# Substitutions in a minibinder against an Actinomycetes protein

The target was a putative restriction endonuclease domain-containing protein from Actinomycetes.

Target sequence, possibly a single domain: MSFFARHLDSAAPPELDALCRFTVDIDRQNRPEPDVAVLRSDALGSHEQTRVPATAVVLVVEVVGPDSVSRDRETKPLKYARAKIPHYWRVENEDGRAAVHVFELEPTTGSYTSVGIFRERMKADAPFSVNLDLTGIRTRHGRGK

Starting minibinder sequence: SRRPKQRRYFYFFLRRNGIRSEEEVYEAFEELLDEFVEHFGISREEGEAIIEPFIAEFVESLERRRQ

All structures and binding outcomes described here were predicted computationally, and none was measured.

## Helix 1 and its neighbours on helix 2

Tyr9→Trp, in binder helix 1, was predicted to be neutral, so the starting design remained the baseline. Either ring only grazed target Leu19, and the larger one found no new partner.

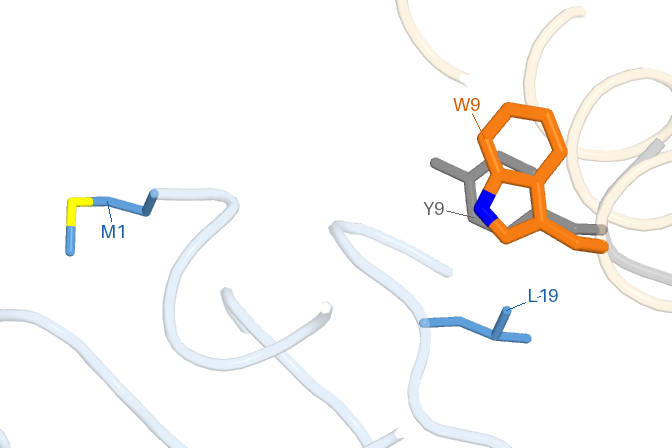
Tyr9→Trp near target Met1 and Leu19, with the old side chain in gray, the new one in orange and target residues in blue. These views use one predicted model apiece and draw its polar contacts as dashes; the text goes by what most predictions agree on, which may be fewer bonds.

The mutant combining Gln6→Met, Tyr9→Phe and His39→Glu came out far behind in the prediction and was dropped. It could not be placed reliably on the target. In the baseline, Gln6 and Tyr9 had made little or no contact, whereas His39 on helix 2 lay against target Ala5, Arg6 and Asp9 and hydrogen-bonded to Asp9. A glutamate facing that aspartate may have been repelled, although the substitution was not tested alone.

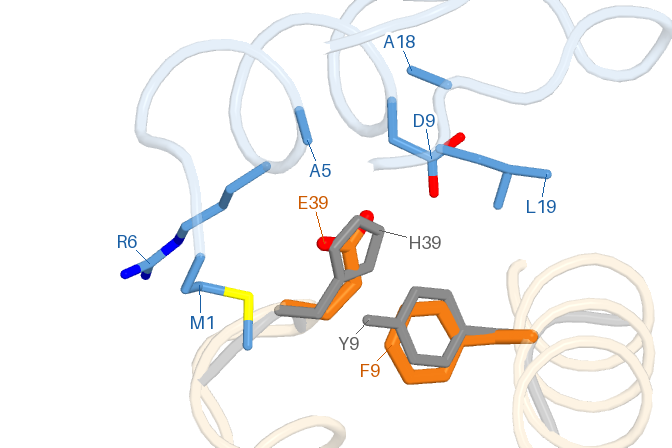
His39→Glu and Tyr9→Phe, overlaid on the baseline pose, with target Ala5, Arg6, Asp9 and Leu19.

Arg16→Ile was predicted to be harmful and was not kept. The binder's arginine had hydrogen-bonded to the backbone of target Cys20, despite sitting near the positive charge of target Arg21. Isoleucine removed the like-charge pairing, yet left no dependable binding pose. A branched hydrocarbon probably lacked the reach or polarity suited to this spot.

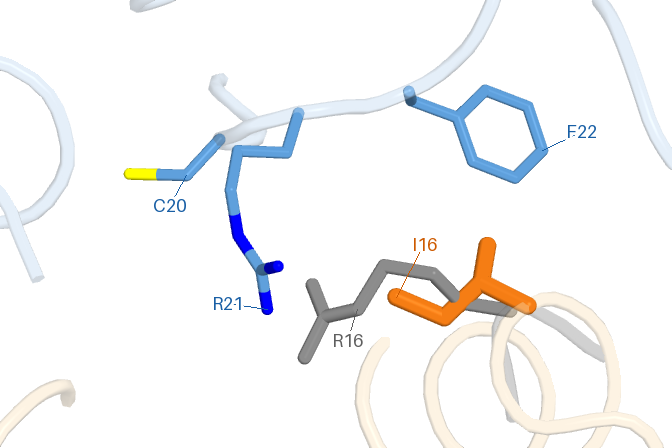
Arg16→Ile, overlaid on the baseline pose, with target Cys20, Arg21 and Phe22.

Together, Lys5→Glu and Tyr11→Ile were expected to reduce affinity greatly, and the baseline stood. Binder Lys5 had formed salt bridges with target Asp9 and Asp17 and a hydrogen bond to the Leu16 backbone, while binder Tyr11 rested on target His47. The mutant's position on the target was uncertain. Reversing a charge beside the aspartates was a plausible cause, but losing the aromatic ring could also have mattered.

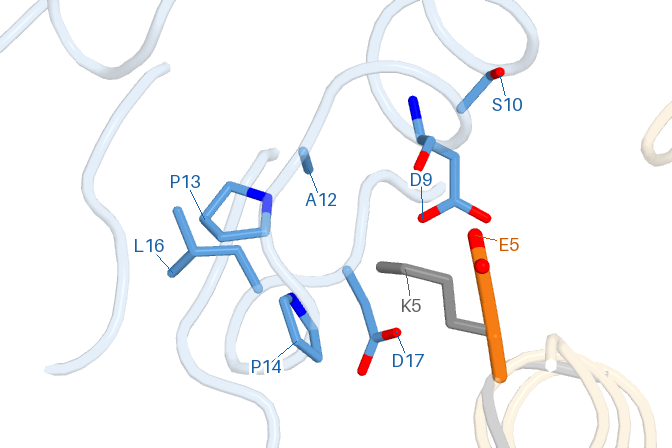
Lys5→Glu, overlaid on the baseline pose, with target Asp9, Leu16 and Asp17.

## The target's N-terminus

With Glu38→Tyr, the modelled interface improved greatly, and this mutant became the baseline. The glutamate on helix 2 had only brushed target Arg6. Tyrosine packed against target Met1, Ser2 and Arg6, and its backbone hydrogen-bonded to Arg6. Elsewhere, binder Arg15 gained a hydrogen bond to the backbone of target Gln49. A broad ring covering this surface was apparently worth more than an opposite charge that never formed a steady salt bridge.

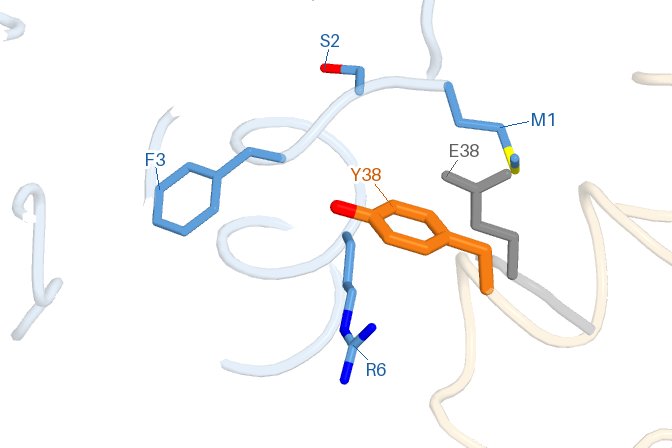
Glu38→Tyr with target Met1, Ser2, Phe3 and Arg6.

## The target's His47 loop and Leu19 strand

Ser61→Glu, in helix 3, was predicted to be harmless but no help, and was not adopted. Serine had no lasting contact, and glutamate just reached target His47. Binder Phe58 settled against His47 too, and binder Arg15 traded packing on target Glu48 for Phe22, with no evident net effect.

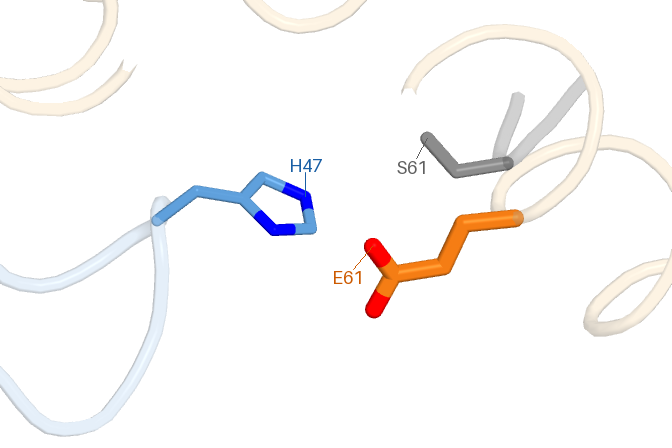
Ser61→Glu with target His47.

Tyr9→Trp, repeated on the baseline carrying Tyr38, came out level in the prediction and was set aside. Tyrosine now packed against target Leu19, while tryptophan only skimmed it, suggesting that this contact contributed little.

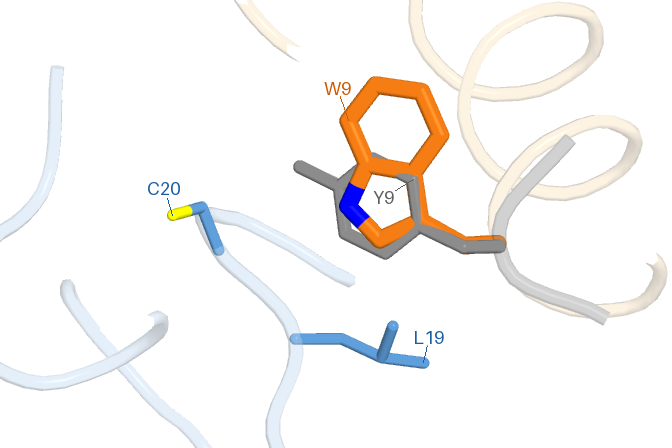
Tyr9→Trp with target Leu19 and Cys20.

Arg15→Ser was predicted to be beneficial and was carried forward. Arginine had stretched along target His47, Glu48 and Gln49, hydrogen-bonding to the backbone of Ser46, His47 and Gln49. Serine kept the backbone bonds to His47 and Gln49 and still packed on His47, which binder Phe58 now also contacted. A short hydroxyl side chain may have held this loop without the cost of ordering a long, flexible one, even though it touched less of the target.

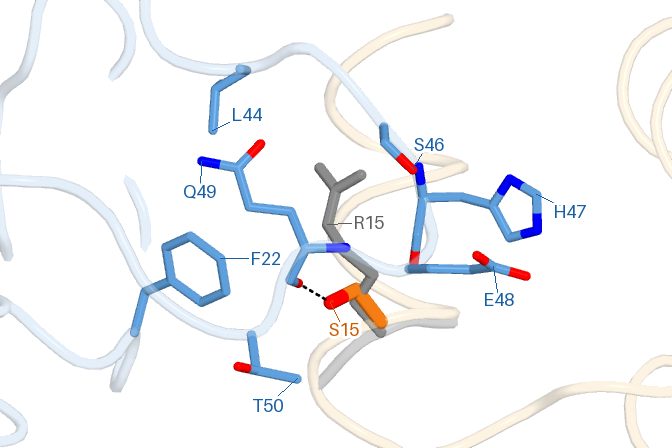
Arg15→Ser with target Phe22, Leu44 and the loop from Ser46 to Thr50.

Phe12→Tyr and Arg16→Lys, made together, were expected to enhance affinity, and both entered the baseline. Tyrosine preserved the ring's packing on target Leu19 and Phe22 and added a hydrogen bond to the Cys20 backbone. Lysine gave up arginine's bond to that backbone and its contact with target Arg21, keeping only a light touch on Cys20. The backbone bond had thus passed from binder position 16 to position 12, while a close approach of positive charges disappeared. Either change could have helped, and this mutant did not separate them.

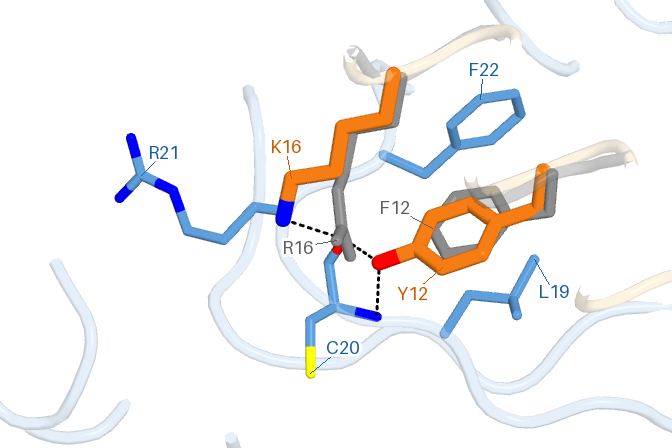
Phe12→Tyr and Arg16→Lys with target Leu19, Cys20, Arg21 and Phe22.

## Along helices 2 and 3

The pair Ser61→Glu and Arg66→Ala left the prediction essentially unchanged and was not retained. Neither helix 3 position engaged the target steadily, before or after substitution.

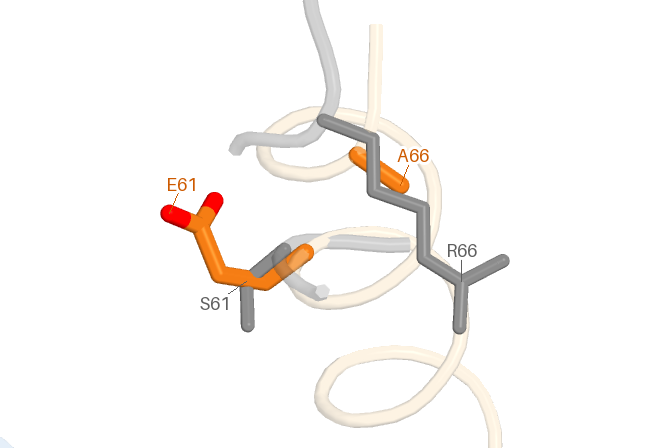
Ser61→Glu and Arg66→Ala, with no target residue near enough to be drawn.

A mutant carrying Glu27→Arg, Val37→Ala and Ile51→Val was predicted to be neutral, leaving the baseline in place. None of the old or new side chains had a persistent target contact, which probably explained why even a charge reversal was tolerated.

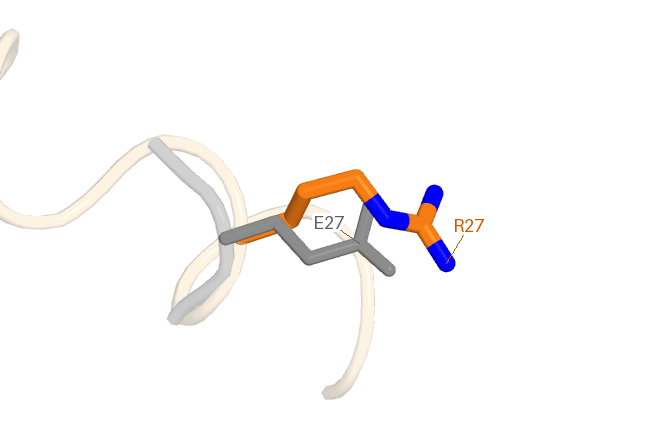
Glu27→Arg, with no target residue within drawing range.

Tyr9→Trp, Phe58→Arg and Arg65→Ala together came out ahead in the prediction and formed the new baseline. Binder Phe58 had leaned on target His47, whereas Arg58 made a salt bridge with target Glu48, replacing the one lost with binder Arg65. Trp9 again scarcely met target Leu19. Binder Leu14 and Ser15 stopped packing on His47, Ser15 began packing on Glu48, and binder Lys16 came against target Arg21. Position 58 may have been a better place from which to pair with Glu48. Trp9 had been neutral alone, which pointed toward the helix 3 substitutions, but neither was isolated.

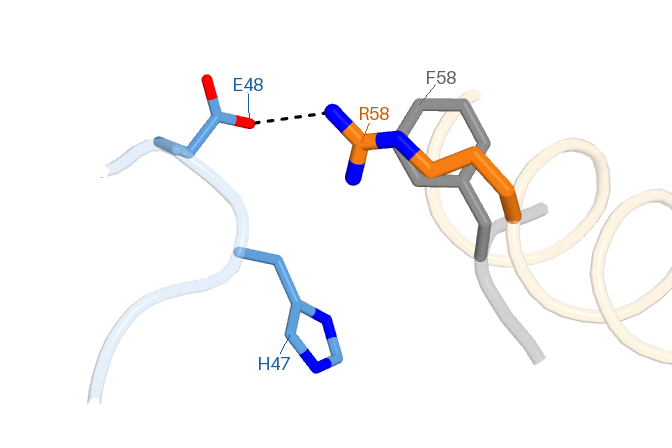
Phe58→Arg with target His47 and Glu48.

## Around the target's Asp9

With His39→Arg, the modelled interface deteriorated sharply, so histidine stayed. Histidine had packed on target Ala5 and Asp9 and hydrogen-bonded to Asp9. Arginine formed a salt bridge with Asp9 and reached the backbone of target Ala18, but lost the Ala5 contact. The fit of the compact ring seemed to matter more than charge pairing, a reading also consistent with the earlier mutant containing Glu39.

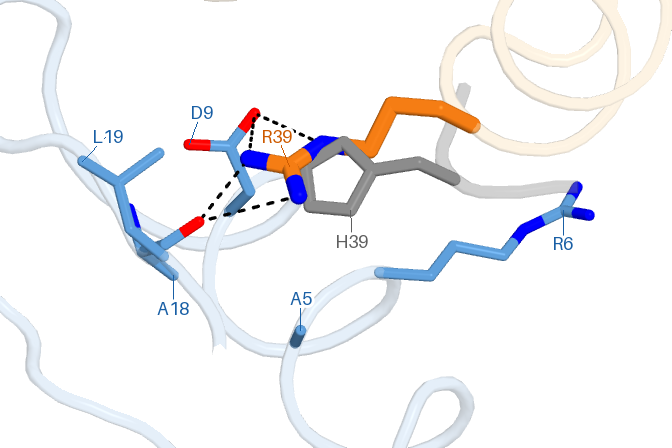
His39→Arg with target Ala5, Arg6, Asp9, Ala18 and Leu19.

Arg2→Gln was expected to leave affinity about the same and was not taken forward. Neither side chain, in the loop preceding binder helix 1, held on to the target.

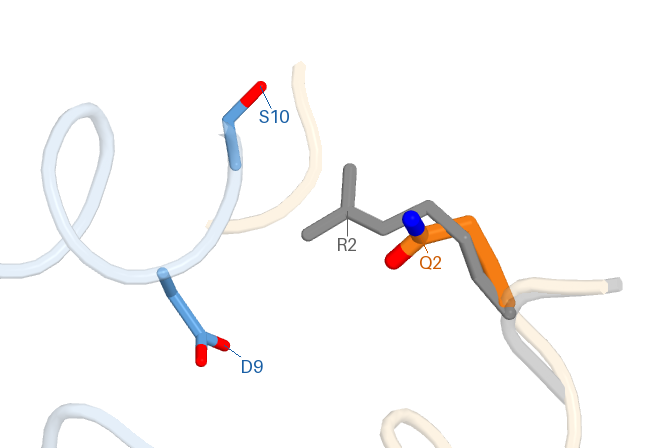
Arg2→Gln with target Asp9 and Ser10.

## Across the binding face

Restoring starting residues through Ser15→Arg, Tyr38→Glu and Arg58→Phe was predicted to be strongly deleterious, and the baseline was kept. Binder Arg15 regained its hydrogen bonds along the backbone of the target's His47 loop. Glu38 hydrogen-bonded to target Ser2 and kept the backbone bond to Arg6, but lost the ring's packing. Phe58 gave up the salt bridge to target Glu48 and found no replacement.

Other contacts shifted too. Binder Lys5 and Tyr12 engaged target Asp17, while Lys5 lost its bond to the target's Asp9 backbone, and binder Arg8 lost its hydrogen bond to target Ser41 and its packing on Leu44. The outcome agreed with the single substitutions that had favored Tyr38 and Ser15, but left the share of Arg58 unresolved.

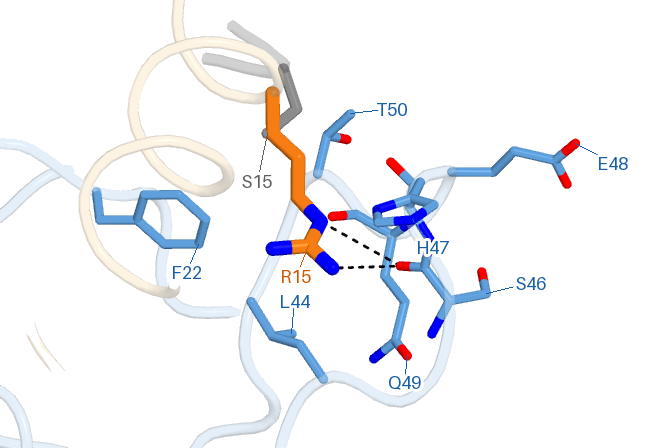
Ser15→Arg with target Phe22, Leu44 and the loop from Ser46 to Thr50.

The combination of Tyr11→Arg, Ser15→His and Lys16→Trp fell far behind in the prediction and was discarded. In the baseline, these binder positions had contacted target His47, the Glu48–Gln49 segment and Arg21, respectively. No trustworthy arrangement of the complex emerged for the mutant. Larger rings at positions 15 and 16 may have crowded the interface, though no single substitution could be blamed.

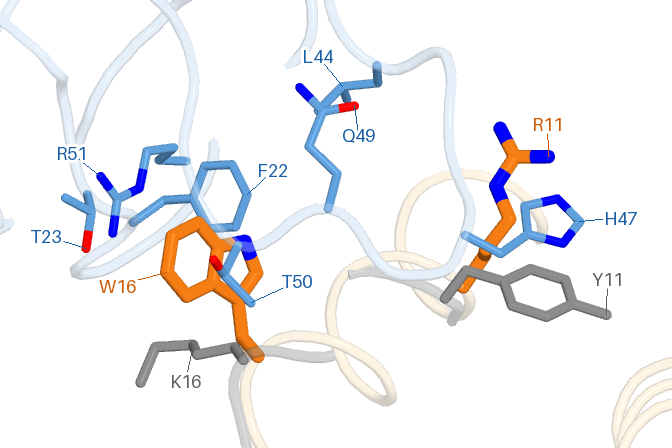
Lys16→Trp and Tyr11→Arg, overlaid on the baseline pose, with target Phe22, Leu44, His47 and Gln49.

Lys16→Arg was expected to reduce affinity, so lysine remained. Lysine had packed against target Arg21, whereas arginine made only glancing contact with Cys20 and Arg21. Binder His39 gained packing on target Arg6, apparently without compensating. This mutant isolated a preference for lysine in the presence of Tyr12. Since both side chains are positive, the difference more likely lay in shape than in charge.

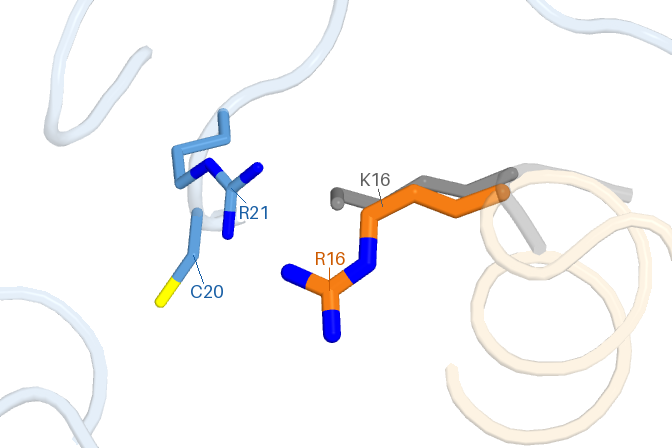
Lys16→Arg with target Cys20 and Arg21.

Lys5→Gln was predicted to be very harmful and was rejected. Lysine had formed a salt bridge with target Asp9 and hydrogen bonds to the backbone of Asp9 and Leu16. With glutamine, which can donate hydrogen bonds but is shorter and uncharged, the binder had no well-defined pose. Taken with the earlier mutant containing Glu5, this suggested that the site needed a long, positively charged side chain.

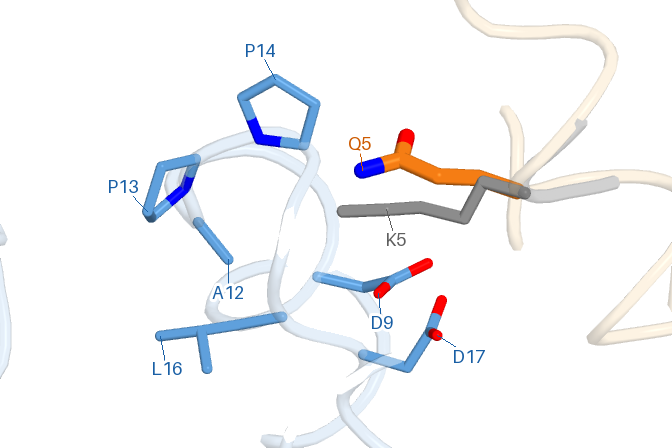
Lys5→Gln, overlaid on the baseline pose, with target Asp9, Pro13, Pro14, Leu16 and Asp17.

## The interface as a whole

The best design carried Tyr9→Trp, Phe12→Tyr, Arg15→Ser, Arg16→Lys, Glu38→Tyr, Phe58→Arg and Arg65→Ala. It came out far ahead of the starting design in the prediction, and its interface was modelled with confidence.

Final sequence: SRRPKQRRWFYYFLSKNGIRSEEEVYEAFEELLDEFVYHFGISREEGEAIIEPFIAERVESLERARQ

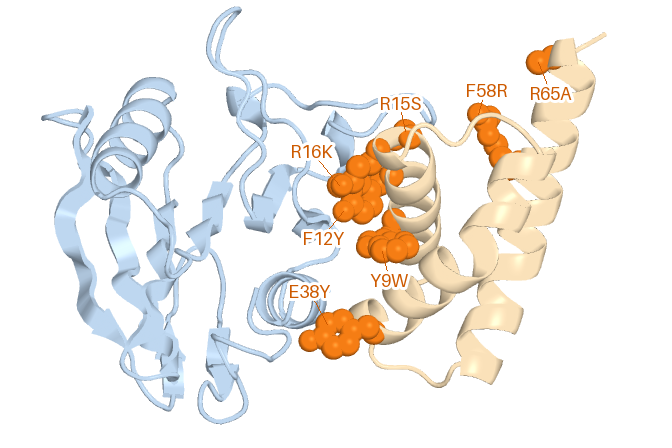
The whole final complex, with the target in pale blue, the binder in pale orange and side chains that differ from the start as orange spheres.

At the target's N-terminal end, the predictions strongly favored a binder tyrosine at position 38, covering target Met1, Ser2 and Arg6. Around target Asp9, they favored the charge and reach of binder Lys5 and the compact, hydrogen-bonding ring of His39. Binder Arg8 paired with target Asp17 and hydrogen-bonded to Ser41, but was never varied.

Along target Leu19 to Phe22, the preferred arrangement had binder Tyr12 both packing and bonding to the backbone, with a slender Lys16 beside it. At the target's His47 loop, the predictions favored a small polar residue at binder position 15. Binder Tyr11 supplied a ring against His47 and Arg58 a positive charge for Glu48, although neither was tested alone.

The predictions argued against removing the charge at binder position 5, replacing His39, returning to glutamate at 38, placing arginine at 15, or using isoleucine or arginine at 16. Tryptophan alone at position 9 made little difference, as did substitutions confined to positions without steady contacts. An added salt bridge or hydrogen bond did not by itself ensure a better modelled interface, probably because the side chain making it also had to fit.